Designing a minibinder against ferrous iron transport protein A

The target is ferrous iron transport protein A from Acidobacteriota.

Target sequence: MLPRRRTKRLTLEDVALSREATVAEIDGGRRVRSHLNTLGIHVGDVIRVVERAPFRGPVLVEIHGTRVALGRGIARKVKVDTDALRPGRPA

Starting binder sequence: QTLLERLRAVADDKIEFYDVDDDPDDPDPSGVFAFRDDDDGGRLWIYIDSRGKPFAARSPKDKDDALIPVDEEAERLARRLARVVRDYFAAQ

This is the structural model for those sequences.
């Protein structure tokens, strides 16, 4: 039996504070992709998580030296590659 | 006057404010995100959702899951900011 590949890609919401992740996929409709592209977020870009608000609030990220606050709904649509996962905090 | 300009008029200069990006296809609320570093090494967080409901918390600056109680000053500030947000959208 072959090992399964990872079946669920991690998202921007999963990245630890002060750590980087590379955008692997934007999982959303054309409007979501166009909006993120306008903010400078494209597949292949490196994003750093700067701050994370409590209360399931927004995530402040840095992209190309610019800081952007993203709601958790949008952050979940940004699929990433990273080795810097958040500690196992409750949802 | 923009919403952020109105918020800054009632808050001290140490508070950073960000508009949270809106996703029309996403049911999560958009709103205003704010934080202030305090002299004791803590951080005050304020989030005001799209309905104008305030949330306030304190944490150590480098930890997003170690919440400590907010004081009455922080609660009053959060309510003042929430009122600004609600008044702004009521006038639109």
């Amino acid at each position: 039996m072959l090992p399964r590949r990872r079946t669920k890609r991690l998202t921007l919401e999963d990245v630890a504070l002060s750590r980087e992740a590379t955008v692997a996929e934007i999982d959303g409709g054309r409007r979501v992709r166009s909006h993120l592209n306008t903010l400078g977020i494209h597949v292949g870009d490196v994003i750093r998580v700067v701050e994370r608000a409590p209360f399931r609030g927004p995530v402040l990220v840095e992209i190309h030296g610019t800081r952007v606050a993203l709601g958790r709904g949008i952050a979940r649509k940004v699929k990433v590659d990273t080795d810097a996962l958040r500690p196992g905090r409750p949802a | 006057q923009t919403l952020l300009e109105r918020l800054r008029a009632v808050a001290d200069d140490k508070i950073e404010f960000y508009d949270v990006d809106d996703d029309p296809d996403d049911p999560d609320p958009s709103g205003v995100f704010a934080f202030r570093d305090d002299d004791d090494g803590g951080r005050l967080w304020i989030y005001i959702d799209s309905r104008g409901k305030p949330f306030a918390a304190r944490s150590p600056k480098d930890k997003d899951d170690a919440l400590i109680p907010v004081d009455e000053e922080a609660e009053r500030l959060a309510r003042r900011l929430a009122r600004v947000v609600r008044d702004y959208f009521a006038a639109q």

Every structure and every effect described here comes from a computed prediction, and none is measured.

Round 1 changes D to Y at binder position 26 and F to G at position 35, and the variant underperforms the starting design in silico. Loop residue D26 only grazes target G73, and tyrosine finds no lasting contact. F35, on the binder's second strand, lies against target E51 and L60, which glycine cannot reach. The pose shifts, and salt bridges to target K77 and R31 disappear. Losing the ring is a plausible cause, though the changes are not separated. The starting design remains the current lead.

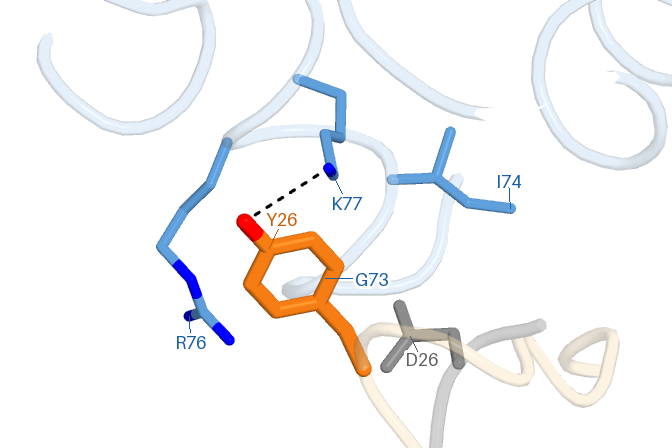
D to Y at position 26 near target G73, I74 and K77, with the old side chain gray, the new one orange and target residues blue. These views use one predicted model apiece and draw its polar contacts as dashes; a bond that most other predictions lack is treated as absent in the text.

Round 2 tries D to N at position 23 and R to M at position 43, and underperforms by a wide margin. In the current lead, loop residue D23 forms a salt bridge with target K77, and third-strand R43 forms one with target E51. Both replacements are neutral, so lost charge pairing is a likely cause, but the variant cannot be placed reliably on the target.

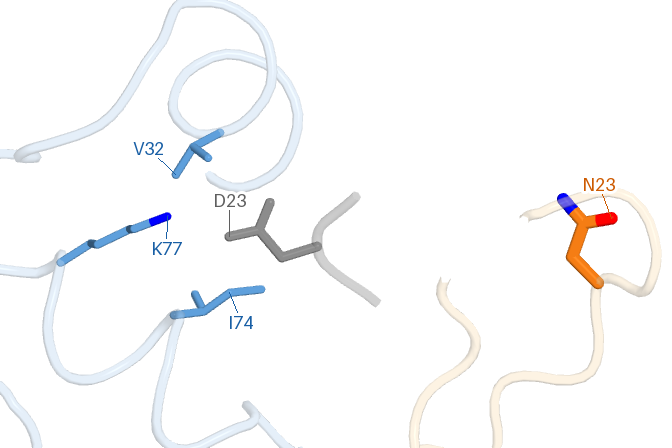
D to N at position 23, overlaid on the earlier pose, with target V32, I74 and K77.

In round 3, D to S at position 28 performs about the same as the current lead. Neither side chain at this loop position holds a contact with the target. Binder P24 picks up packing against target H35, but the change is not kept.

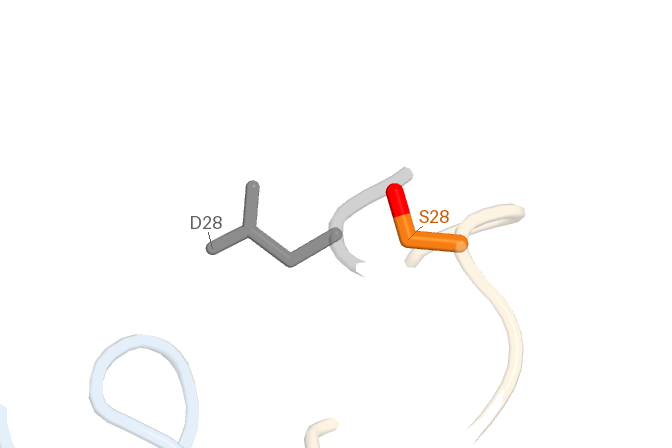
D to S at position 28, with the old binder overlaid on the new pose and no target residue close enough to draw.

Round 4 pairs P to S at position 24 with D to E at position 25, and the variant heavily underperforms. Both original loop residues engage target R31, on a helix: P24 by packing and D25 by a salt bridge. Glutamate keeps the charge, so added reach or the loss of proline's rigidity may matter. With no dependable pose for the variant, this remains a guess.

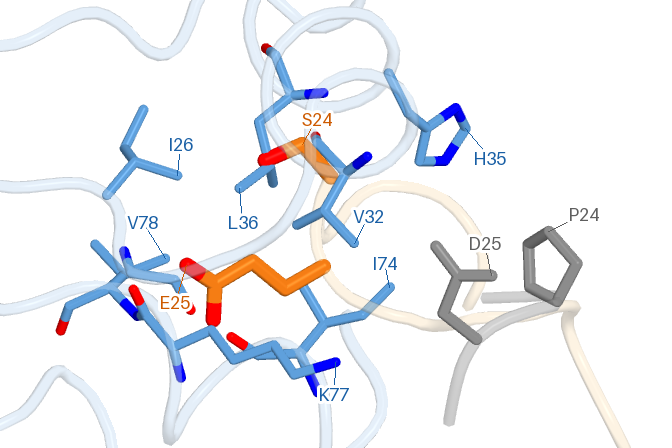
P to S at position 24 and D to E at position 25, overlaid on the earlier pose, with target V32, H35 and I74.

Round 5 brings D to N at position 49 and A to V at position 56. The variant outperforms in silico and becomes the current lead. Position 49, on the third strand, has no stable target contact either way, and fourth-strand position 56 loses a faint touch on target F55. The contacts do not explain the gain, although valine's preference for strands might steady the binder.

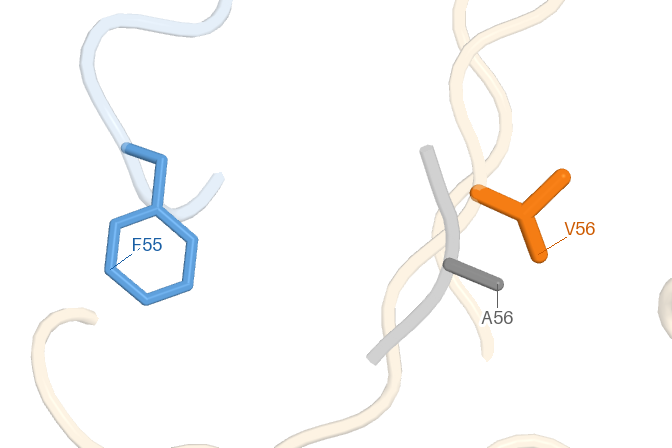
A to V at position 56, with target F55.

With F to G at position 33 and L to Y at position 67, round 6 substantially underperforms. Second-strand F33 covers target A53, P58 and A69, and glycine gives up all three. Loop residue L67 touches target P54 and F55, while tyrosine keeps only F55. Binder Y18 and F35 also leave target L60, suggesting a wider loosening of the hydrophobic packing.

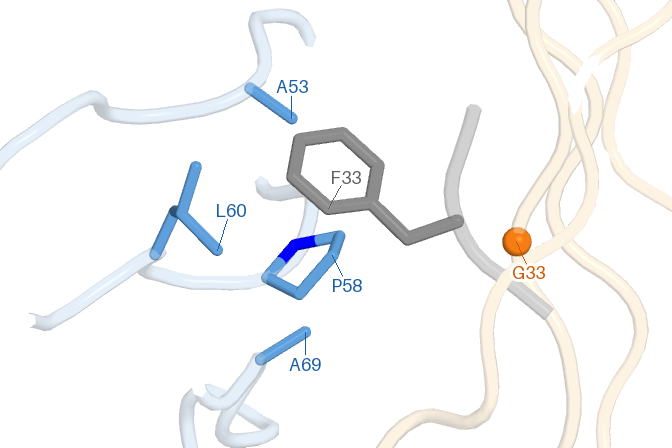
F to G at position 33, with target A53, P58, L60 and A69.

Round 7 makes Y to W at position 18 and A to I at position 57, and underperforms by a large margin. On the first strand, tryptophan keeps tyrosine's contacts with target L60 and R67 and adds A69. On the fourth, isoleucine presses on target P54, which alanine only brushes. However, binder F35, W45 and L67 each lose a contact, so the added bulk may displace useful neighbors.

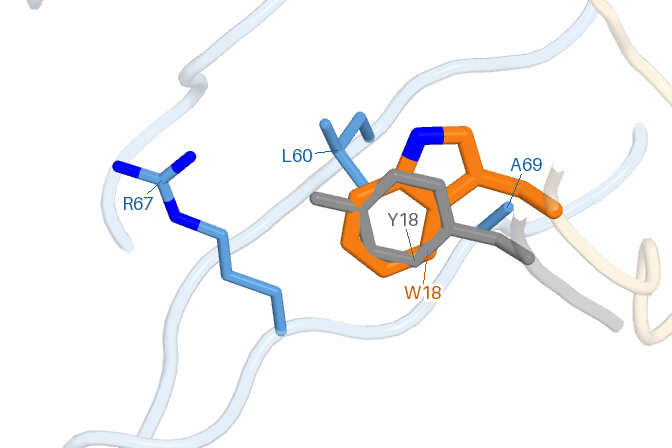
Y to W at position 18, with target L60, R67 and A69.

In round 8, V to E at position 20 and D to S at position 64 together underperform severely. First-strand V20 rests on target P58. Glutamate keeps that contact and reaches G71, but brings a charge to a largely nonpolar spot, which is probably costly. Serine drops loop residue D64's salt bridge with target R52, and binder D22 loses its hydrogen bond to the target's G73 backbone.

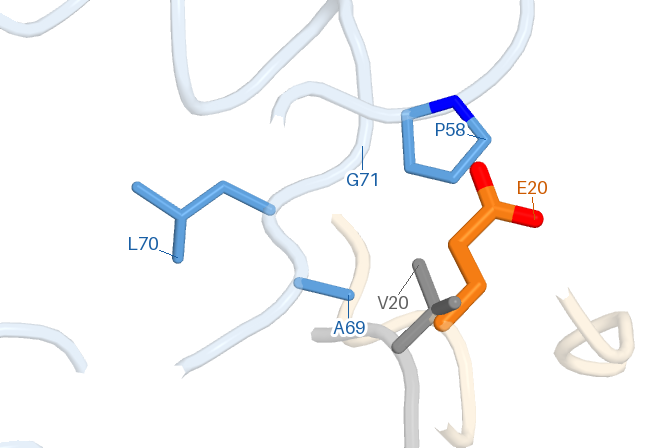
V to E at position 20, with target P58, A69, L70 and G71.

Round 9 changes D to H at position 21, which outperforms and is carried into the current lead. This first-strand residue pairs backbone to backbone with target A69 and G71, and its side chain lies against L39. Histidine keeps all of that but loses the hydrogen bond and packing with target H35, while binder D64 gains a salt bridge to target R86. Perhaps a mostly neutral ring is easier to bury beside leucine than a carboxylate.

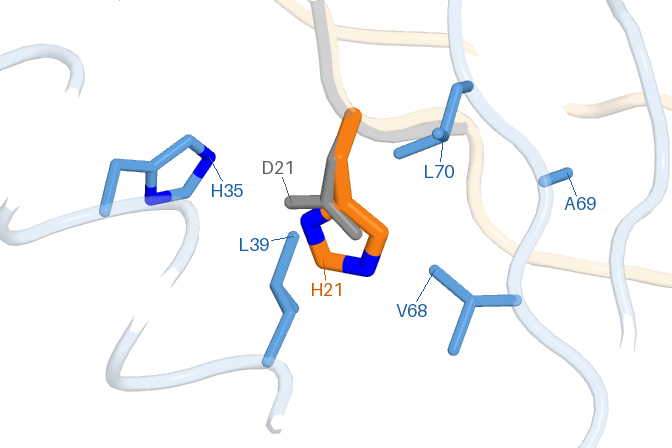
D to H at position 21, with target H35, L39 and A69.

Round 10 combines Y to N at position 18 with F to L at position 33, and comes out roughly level with the current lead. Asparagine keeps target L60 but loses R67, and leucine keeps target P58 but loses A53. These two strand positions seem to tolerate smaller side chains, though neither change is adopted.

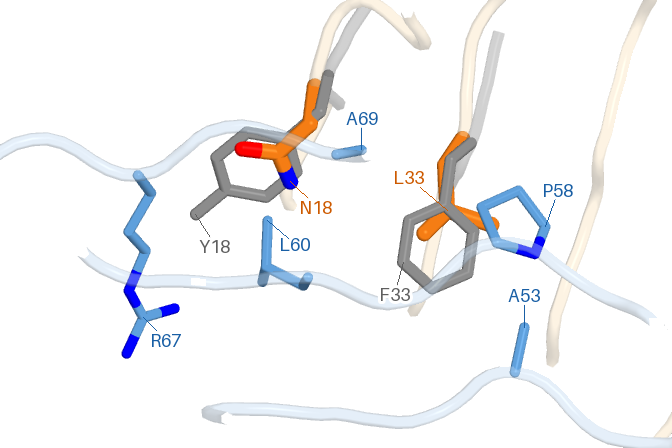
Y to N at position 18 and F to L at position 33, with target A53, P58, L60 and R67.

Round 11 repeats Y to N at position 18, now with W to A at position 45, and the variant greatly underperforms. Asparagine again touches only target L60. Third-strand W45 spreads its broad ring across target E51, R52, A53 and P54, whereas alanine reaches only A53. Since N18 is tolerated in round 10, the missing tryptophan is the likelier cause.

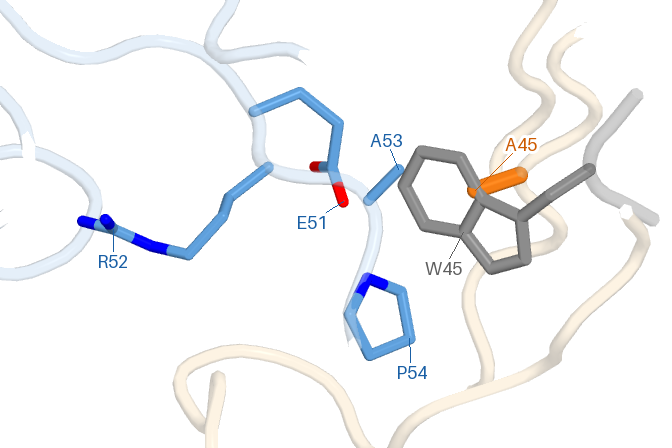
W to A at position 45, with target E51, R52, A53 and P54.

In round 12, P to E at position 29 makes no appreciable difference in silico. Proline in this loop has no lasting target contact, while glutamate packs against target R72, forms a salt bridge with it and hydrogen bonds to its backbone. Binder D64, however, loses its salt bridges to target R52 and R86, so gains and losses may cancel. The current lead stands.

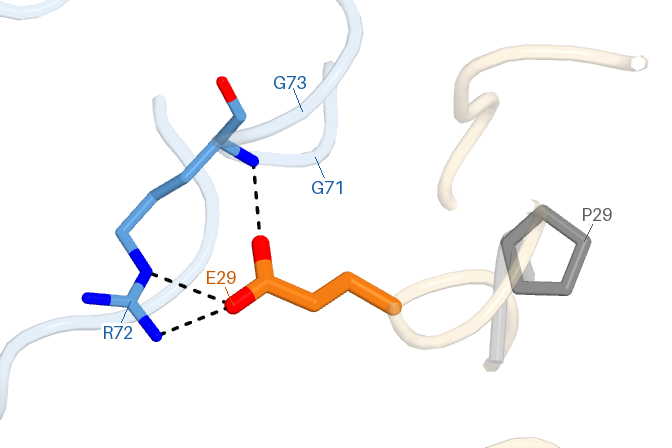
P to E at position 29, with the old binder overlaid on the new pose and target G71, R72 and G73.

Round 13 tests D to Y at position 23 and P to A at position 24, and strongly underperforms. Tyrosine gives up the salt bridge to target K77 and merely grazes I74. Proline nestles against target R31, V32 and H35, whereas alanine touches V32 and K77. As in rounds 2 and 4, this loop appears to need its charge, its shape or both.

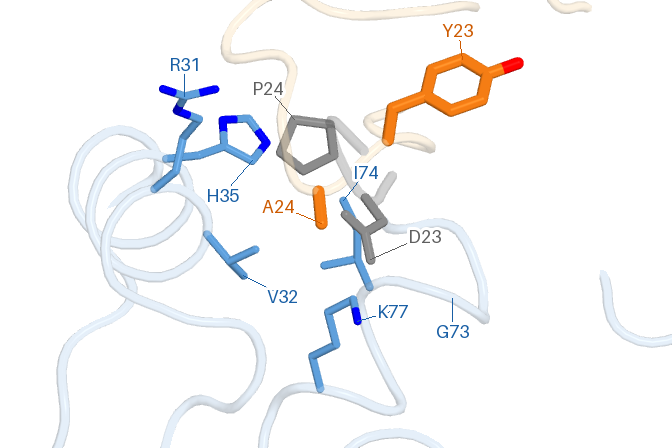
D to Y at position 23 and P to A at position 24, with target R31, V32, H35, I74 and K77.

Round 14 joins D to I at position 19 with P to E at position 29. It outperforms, and both changes enter the current lead. E29 engages target R72 as in round 12, and D64 again loses its salt bridges. First-strand position 19 only skims target A69 either way, but binder V20 now packs against target A69 and L70, and D23 against I74. Because E29 alone is neutral, isoleucine seems to make the difference, alone or in combination, perhaps by firming up the strand.

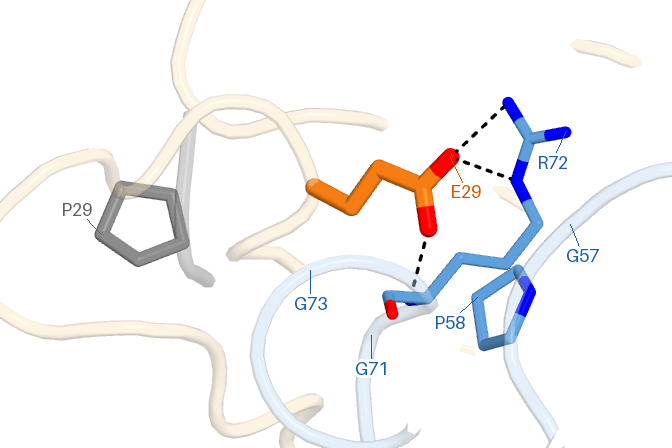
P to E at position 29, with the old binder overlaid on the new pose and target P58, G71, R72 and G73.

With D to W at position 23 and F to R at position 35, round 15 underperforms sharply. Tryptophan loses the salt bridge to target K77 and only brushes V32 and I74. Arginine trades packing on target E51 and L60 for a salt bridge with E51, but its positive charge sits near target R67, where repulsion is likely. The pose also shifts.

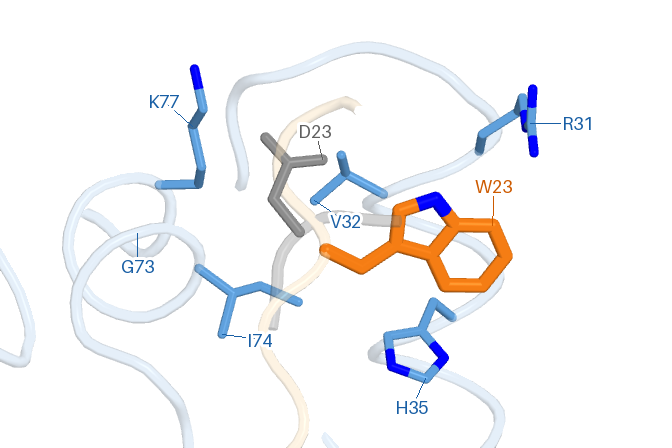
D to W at position 23, with target V32, I74 and K77.

Round 16 changes R to K at position 43, and the variant underperforms. Lysine keeps the salt bridge with target E51 and packs against it too, but binder V20 and D23 lose the packing gained in round 14. Arginine's longer, forked side chain may hold the pose better, so charge alone seems insufficient.

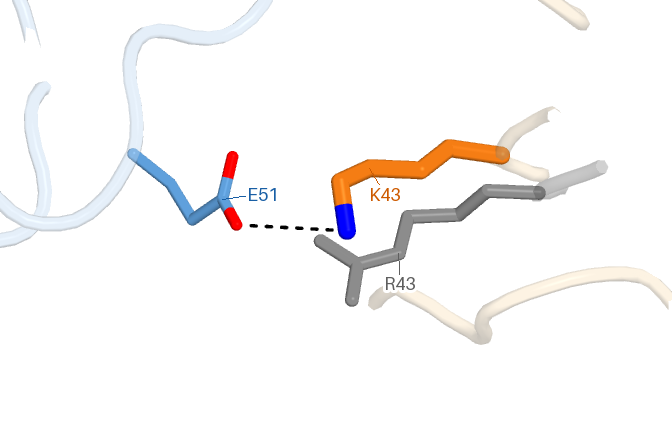
R to K at position 43, with target E51.

In round 17, Y to L at position 18 and H to Y at position 21 underperform by a long way. Leucine keeps target L60 and swaps R67 for A69. Tyrosine retains histidine's contacts and adds target V68. Yet binder V20 leaves target A69 and L70, and D22 loses its hydrogen bond to the G73 backbone. The larger ring at 21 may crowd the strand pairing, though it is not tested alone.

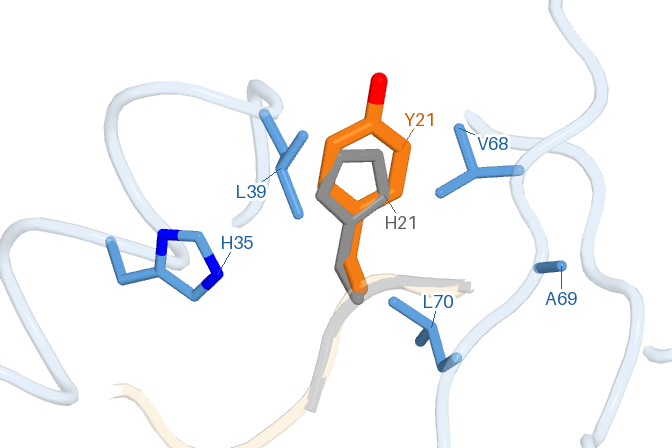
H to Y at position 21, with target H35, L39, V68 and A69.

Round 18 makes D to Q at positions 22 and 25, and underperforms the current lead. Loop residue D22 accepts hydrogen bonds from the backbone of target G73 and I74 near the start of a helix, a classic role for aspartate. Glutamine keeps only the packing on target G71. At position 25, the neutral side chain loses the salt bridge to target R31. Either loss could account for the drop.

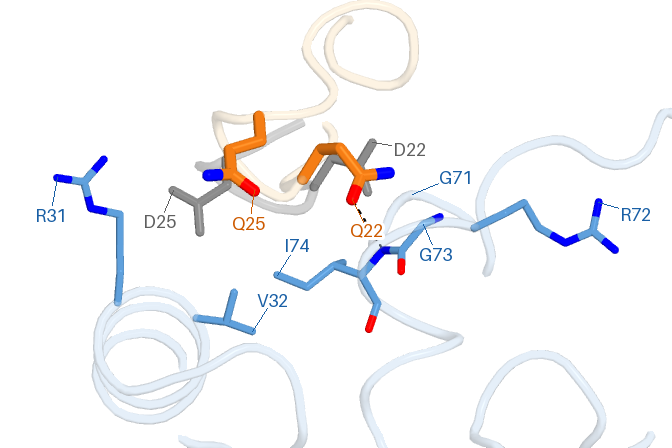
D to Q at positions 22 and 25, with target R31, G71, G73 and I74.

The best design is the one from round 14, which far outperforms the start in silico and has a confidently predicted interface. It carries D to I at 19, D to H at 21, P to E at 29, D to N at 49 and A to V at 56.

Final binder sequence: QTLLERLRAVADDKIEFYIVHDDPDDPDESGVFAFRDDDDGGRLWIYINSRGKPFVARSPKDKDDALIPVDEEAERLARRLARVVRDYFAAQ

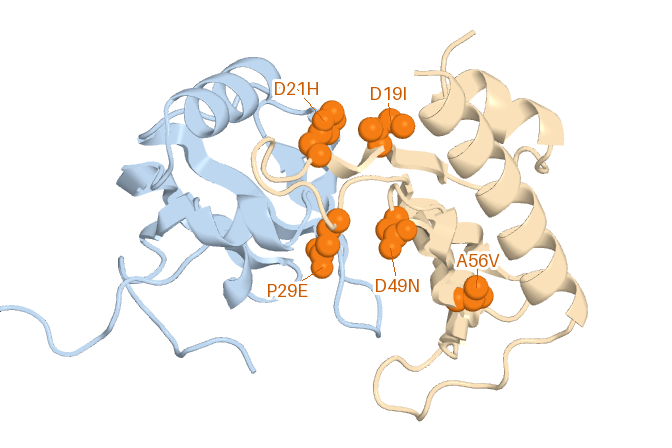
The final complex, with the target pale blue, the binder pale orange and side chains that differ from the start as orange spheres.

Against this target, the predictions favor a binder strand that pairs with target A69 and G71, with isoleucine at 19, nonpolar valine at 20 and histidine at 21. The following loop does best with D22 at the target's G73 and I74 backbone, D23 facing K77, P24 against the helix and D25 facing R31. E29 adds a pairing with target R72 but gives no gain by itself.

Across the binder's sheet, the predictions favor tryptophan at 45 over target residues 51 to 55, hydrophobic side chains at 33 and 35 near target A53 and L60, and arginine at 43 opposite target E51. They disfavor removing the charges at 22, 23 and 25, cutting the large side chains back to glycine or alanine, adding charge at 20 or 35, and adding bulk at 18 and 57 or going beyond histidine at 21. Most of these warnings rest on paired changes, so they are less certain for any single position.